Scientist: The target is an RNase III domain-containing protein from candidate-phyla bacteria, and the binder is a nanobody.

Target: MSYIRQAFYHPSYTNEQGWDRTKSNEVLEYLGDAVYELIVRKIIWERYPDKDEGWQTQKKNEFTNQRFQAELSRRNHLTDNLHLGRGEEMSGGKDKDSILAQTLEALVGAIFLEYGYDYTEELLKRMLDEYLGSGEDRN

Starting binder: DVQLVESGGGVVQPGGSLRLSCVASGYDSSIDDMGWYRQAPGKEREKVAHITSRTLTLYADSAKGRFTISRDESKNTVYLQMNSLRPEDTAAYYCRAEFDFDEPDYWGQGTLVTVSS

This is the structural model for those sequences.
């Protein structure tokens, strides 16, 4: 089983199957949280070299908060592949910001493990491209 | 009893195109994750492309911009359209189907692609 497939296995699904917790996307989210943050910081560092640390931190926070990550998940249709337990699905789990953000970070972790850092960075750059140009007046 | 049968391999000149097909049979439910892998002589098998049950597609760097993975769920078939082929694309190409943790992954027998000048 690939990490890409595992990134879409929410713990509620794996619990219903009686599988070990290491088969859920939690362990991929753990790694993906760090990889996502690193890549976002690096993109901002490269794009805005004339901005000070405080500005760059505020800009980074725009892309690393749960609400934004959930929006990015929706835009990229990540919920279409998500496996949820029956109770979680019936309670609207595919619409919960926490689950959508978790899925995004788990996918980032999975892609990092299978395809490497450079691939993951390129993918995130494409996903973030429209947001990085929005509202900016520096060119 | 799940079987994957690749076809569409052959000999082409650099810059040419091929379309590989992988037909799945012996399976009662939809296949969620499908992929193409390749193995050149003396090299390890490597990922080429991956498609999920919905349409999330991922490509190895060597394939990006030249290869397109797609699926036809009504025929249980996955395709790899290969354009702008290069000699380094010469390999046996394998189809892979992934299932839940407690089931084995399935592999086709492979189809040979040769790109020669």

What is the site like?

Colleague: It is mostly helical, with hydrophobic Ile4, Phe8 and Leu107, positive Arg5 and Lys23, and several tyrosines. Numbering is sequential along each chain, without an antibody scheme. All structures and binding effects here are computed and have not been tested experimentally.

Scientist: The first candidate is D32Q/S53N/L56M/D105V. Binder Leu56 rests against target Phe8 and Leu107, while the other three only graze the target. Is stronger binding predicted?

Colleague: No, it is predicted to be far weaker. No reliable pose emerges, and no single substitution can be blamed. The starting design remains the baseline.

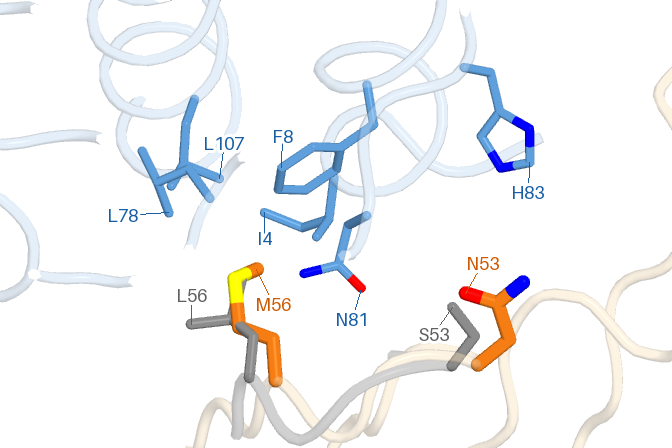
L56M and S53N near target Phe8, Asn81 and Leu107, with old side chains gray, new ones orange and target residues blue. These views use one predicted model apiece and draw its polar contacts as dashes; a bond that most other predictions lack is treated as absent in the text.

Scientist: Binder Leu58 contacts target Ile4, Ile111, Tyr115 and Tyr119. In CDR3, Glu98 hydrogen-bonds to target Ser2, while Phe99's backbone and Asp100 engage Arg5. How does L58Y/E98R/F99M/D100S rate for predicted affinity?

Colleague: Strongly negative, most likely, with no dependable pose. Losing two acids and adding a positive charge near target Arg5 may contribute.

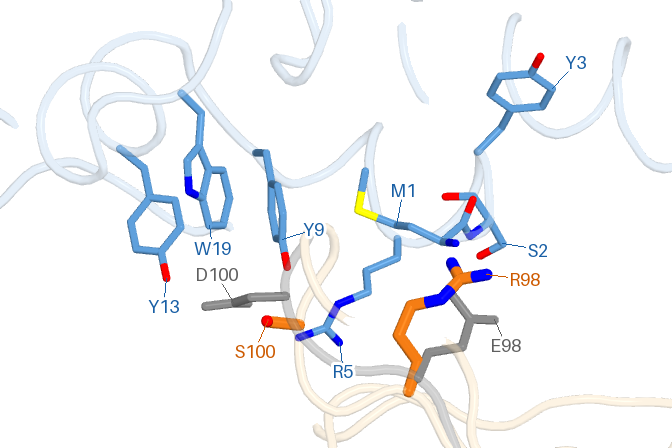
D100S and E98R, overlaid on the earlier pose, near target Ser2, Arg5 and Tyr9.

Scientist: Binder Thr55, in CDR2, has no lasting target contact. Is T55G predicted to improve on the baseline?

Colleague: No, it is a large step backward, and the binder's placement becomes uncertain. Contacts don't explain this, though glycine might loosen the loop.

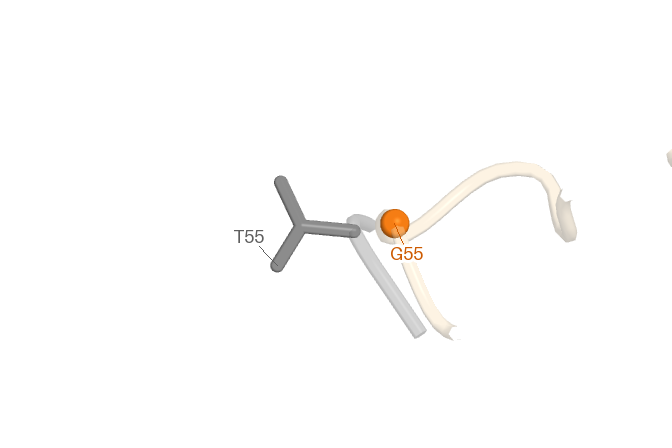
T55G, with no target residue close enough to draw.

Scientist: Binder Phe99 hydrogen-bonds to target Arg5 through its backbone. Does F99N give the target a stronger partner?

Colleague: Yes, a stronger one is predicted, and it becomes the baseline. Asn99 only brushes target Met1 and Arg5, and binder Asp100 loses its hydrogen bond to Tyr13, so the contacts leave the gain unexplained.

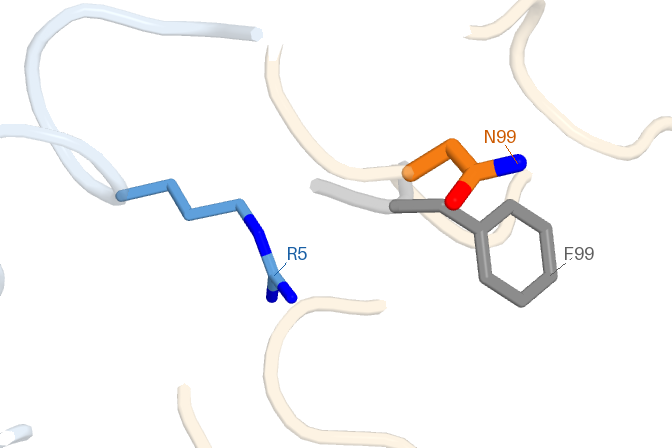
F99N beside target Arg5.

Scientist: Binder Thr52, in CDR2, hydrogen-bonds to target Asn81. Does T52Q make binding less effective?

Colleague: Yes, less effective in the predictions. Gln52 lies against target Phe8 instead, while binder Leu56 loses that contact. The salt bridge to target Arg5 from binder Asp33 disappears, although Glu98 gains one. The longer side chain may shift how the binder sits.

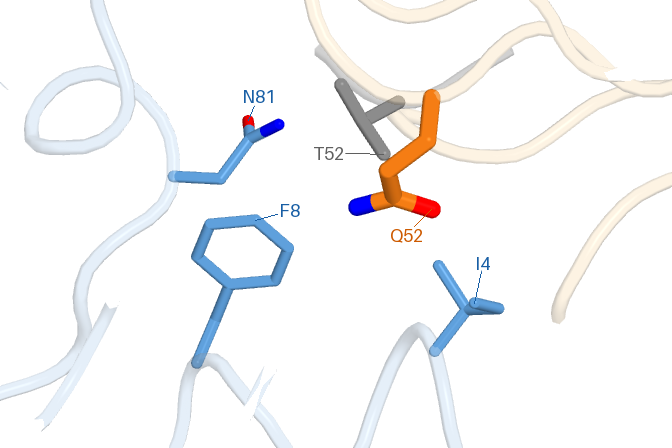
T52Q near target Ile4, Phe8 and Asn81.

Scientist: Assume T52I/L56Y is introduced, changing the binder's partners for target Asn81, Phe8 and Leu107. Is binding predicted to drop?

Colleague: Yes, sharply, with no convincing pose. Isoleucine lacks threonine's hydrogen-bonding hydroxyl and tyrosine may crowd the hydrophobic patch, so either could matter.

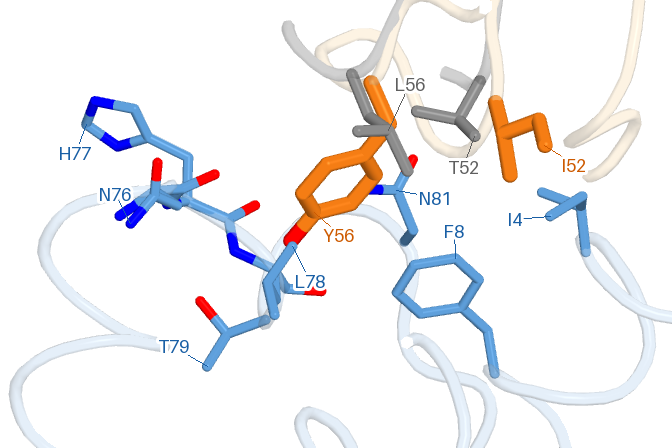
L56Y and T52I, overlaid on the earlier pose, near target Phe8 and Asn81.

Scientist: Binder Arg54 has no stable contact, while Phe101 leans on target Trp19 and Lys23. Is R54G/F101G predicted to bind more strongly?

Colleague: Yes, it appears so, and both substitutions carry forward. Gly54's backbone hydrogen-bonds to target Asn81, Gly101 makes little contact, and binder Asp102 gains a salt bridge to Lys23. Removing bulk may let both loops settle into polar contacts.

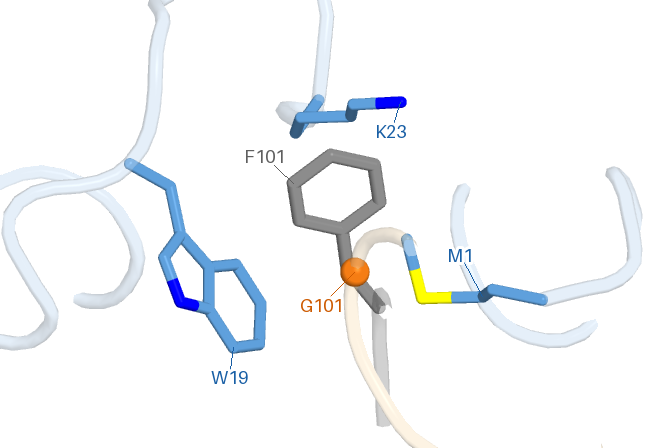
F101G near target Met1, Trp19 and Lys23.

Scientist: How does M34A/L56M/D100E/E103D rate for predicted affinity? Binder Met34 and Glu103 lack steady contacts, Leu56 touches target Phe8 and Leu107, and Asp100 engages target Arg5, Tyr9 and Trp19.

Colleague: Positive, most likely, making this the baseline. Glu100 keeps those partners, adds packing against Tyr9 and hydrogen-bonds to Tyr13. Binder Asn99 gains a backbone bond to Arg5, while Met56 retains only Leu107. Glutamate's extra reach may help, but its effect isn't isolated.

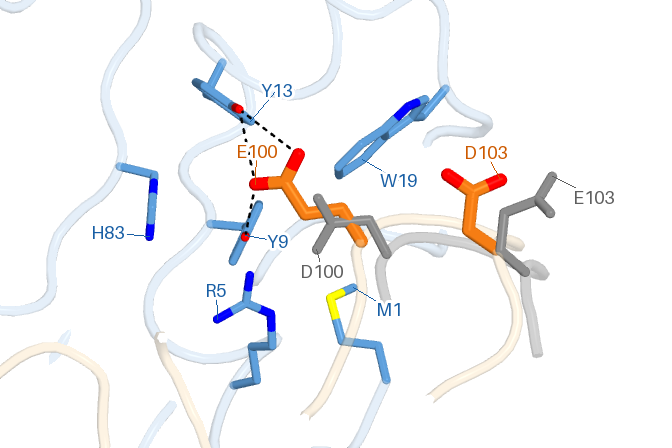
D100E and E103D with target Arg5, Tyr9, Tyr13 and Trp19.

Scientist: Binder Gly101 skims the surface, and Asp102 pairs with target Lys23. Is G101Y/D102E a predicted improvement?

Colleague: No, a large step backward. Tyr101 sits against target Trp19 and Lys23, but Glu102 makes no salt bridge, and binder Glu100 loses its Tyr9 packing and Tyr13 bond. The larger pair may displace CDR3.

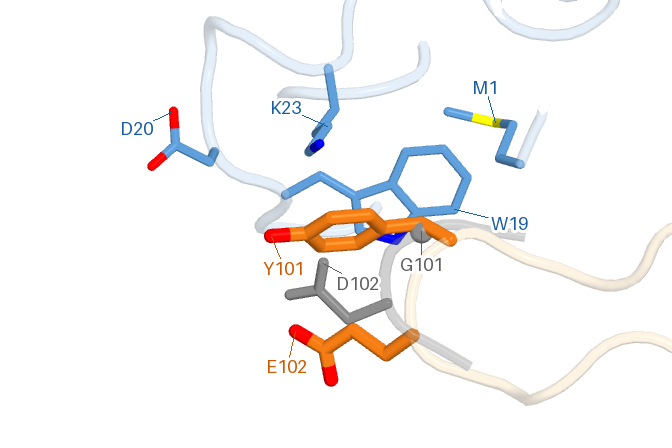
G101Y and D102E near target Trp19 and Lys23.

Scientist: CDR1's Asp32 and Asp33 form salt bridges with target Arg5, which Asn99's backbone also engages. Binder His50 touches target Ile4. Does D32Q/D33Q/H50F/N99R make a stronger partner?

Colleague: No, a far weaker one is predicted, with no reliable placement. Neutralizing two acids and adding arginine probably suits the positive Arg5 poorly, though H50F could also contribute.

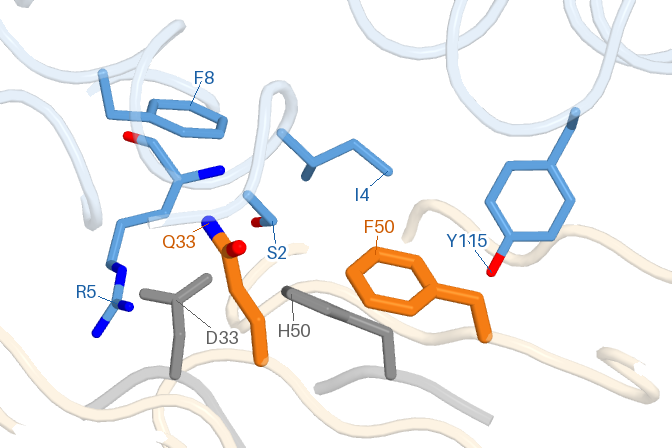
D33Q and H50F near target Ile4 and Arg5.

Scientist: Does N99F/E100L/G101Y/P104D make binding less effective? Binder Asn99 bonds to target Arg5, and Glu100 to Arg5, Tyr9 and Tyr13. Binder Gly101 and Pro104 make little or no contact.

Colleague: No, it is predicted to be about equally effective, so the baseline stays. Phe99 keeps the backbone bond, Leu100 and Tyr101 only graze the target, and binder Asp33, Lys47 and Lys64 lose salt bridges. New links from binder Asp32 to Tyr9 and Glu98 to Arg5 may compensate.

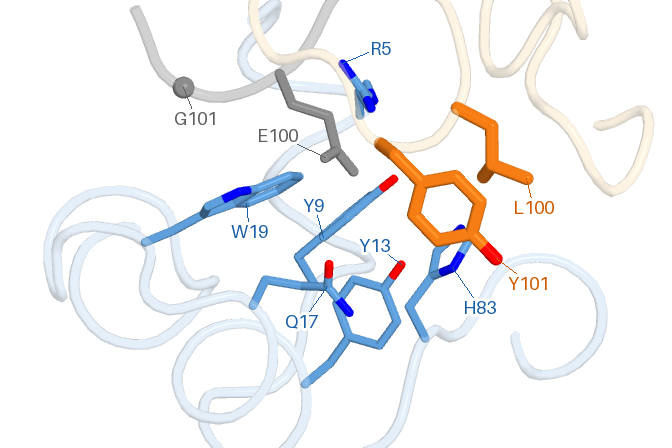
E100L and G101Y near target Arg5, Tyr9 and Trp19, with the old binder overlaid on the new pose.

Scientist: Suppose N99F/D103E is introduced. Binder Asn99 has that backbone bond, and Asp103 has no regular partner. Is binding predicted to drop?

Colleague: Yes, it is. Phe99 keeps the bond and Glu103 reaches target Trp19, but binder Asp33 and Glu100 both lose their salt bridges to Arg5. Those losses may outweigh the new contacts.

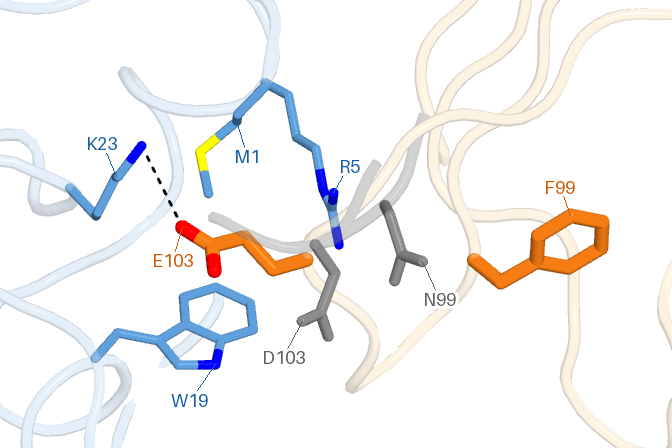
N99F and D103E near target Arg5 and Trp19, with the old binder overlaid on the new pose.

Scientist: Binder Leu58 nestles against target Ile4, Tyr115 and Tyr119. Glu98 bonds to target Ser2, Glu100 pairs with Arg5, and Gly101 makes slight contact. Is L58F/E98D/E100W/G101D predicted to bind more strongly?

Colleague: No, it appears far weaker, and the pose is unresolved. Phenylalanine may fit the leucine's space poorly, or the shorter Asp98 may fall short of Ser2.

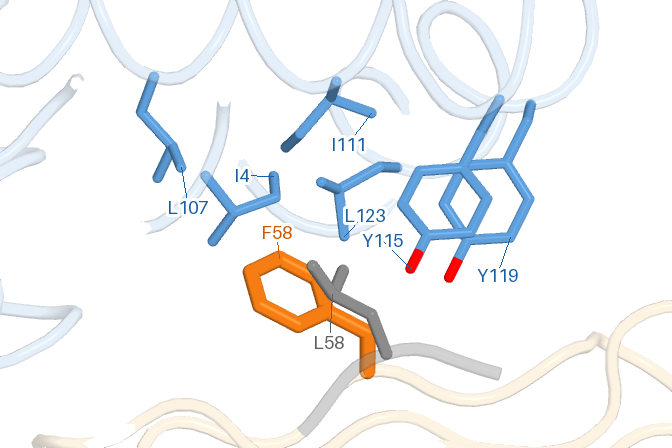
L58F among target Ile4, Ile111, Tyr115 and Tyr119.

Scientist: How does S53V/L58I/E98I/G101Y rate? It changes those same Leu58 and Glu98 contacts, plus binder Ser53 and Gly101, which touch the target only lightly.

Colleague: Strongly negative for predicted affinity, with no trustworthy pose. Ile98 cannot make glutamate's side-chain hydrogen bonds, and Ile58 branches differently from leucine. Either might contribute.

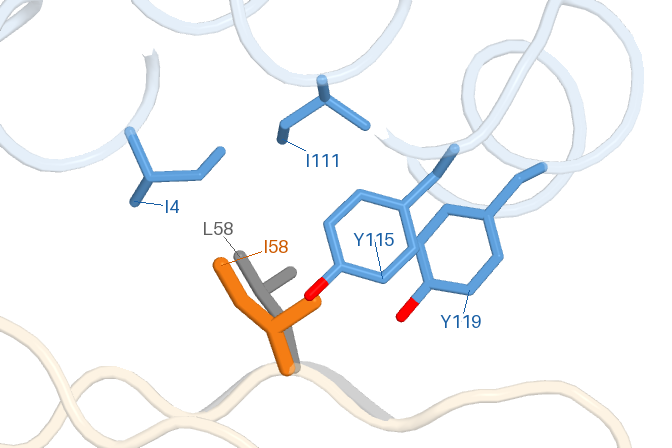
L58I, overlaid on the earlier pose, near target Ile4, Tyr115 and Tyr119.

Scientist: Beside Leu58's hydrophobic contacts, binder Tyr59 makes a backbone hydrogen bond to target Tyr119. Is L58A/Y59R predicted to improve on the baseline?

Colleague: No, it is a large step backward, without a settled pose. Alanine probably leaves the patch underfilled, and Arg59 may be repelled by target Arg126.

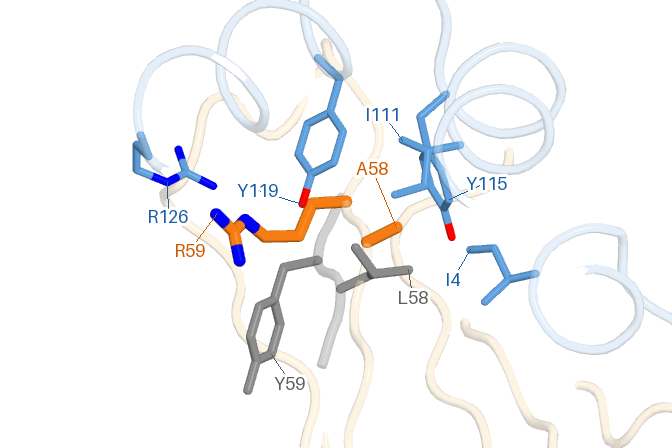
L58A and Y59R near target Ile4, Tyr119 and Arg126.

Scientist: Binder Asp33 lies against target Arg5 in a salt bridge, while Gly101 brushes Met1, Trp19 and Lys23. Does D33E/G101Q make a stronger partner?

Colleague: No, a much weaker one is predicted, with no clear placement. Charge is preserved, so added length at either position may be the trouble.

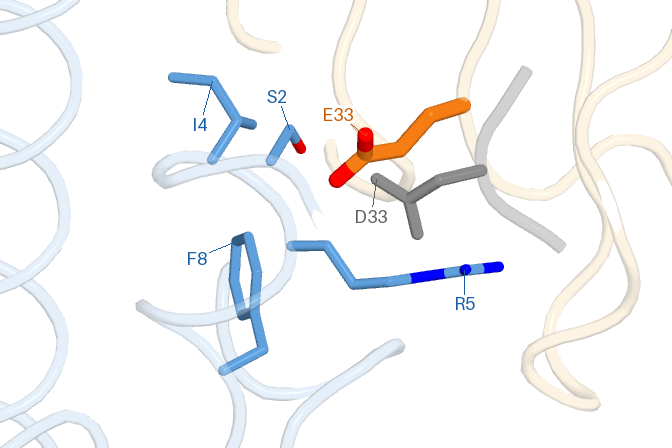
D33E near target Ile4, Arg5 and Phe8.

Scientist: Which design comes out best overall?

Colleague: The one carrying M34A/R54G/L56M/F99N/D100E/F101G/E103D. It has a confidently modelled interface and is predicted to bind far better than the start.

Final binder: DVQLVESGGGVVQPGGSLRLSCVASGYDSSIDDAGWYRQAPGKEREKVAHITSGTMTLYADSAKGRFTISRDESKNTVYLQMNSLRPEDTAAYYCRAENEGDDPDYWGQGTLVTVSS

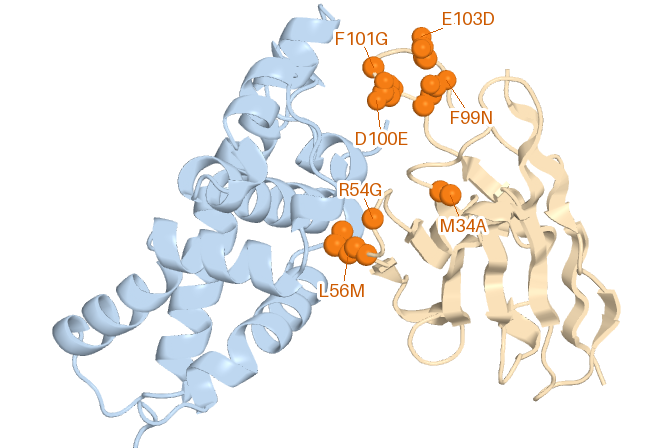
The final complex, with the target pale blue, the binder pale orange and side chains that differ from the start as orange spheres.

Scientist: What does this target want from a binder?

Colleague: The predictions favor acids around target Arg5, supplied by binder Asp32, Asp33 and Glu100, although one candidate replaces Glu100 and holds level. Binder Glu98 bonds to target Ser2 and Asp102 pairs with Lys23, while framework Lys47 and Lys64 pair with target Glu114 and Glu122.

In CDR2, they favor Leu58 against target Ile4, Tyr115 and Tyr119, His50 against Ile4, a flexible hydrophobic residue at 56 against Leu107, and Thr52 bonding to Asn81. They also prefer binder Asn99 to phenylalanine, and glycines at 54 and 101, introduced together.

They argue against glycine at 55, glutamine at 52, and combinations that replace Leu58, enlarge 101 and 102 together, or strip several acids from around target Arg5.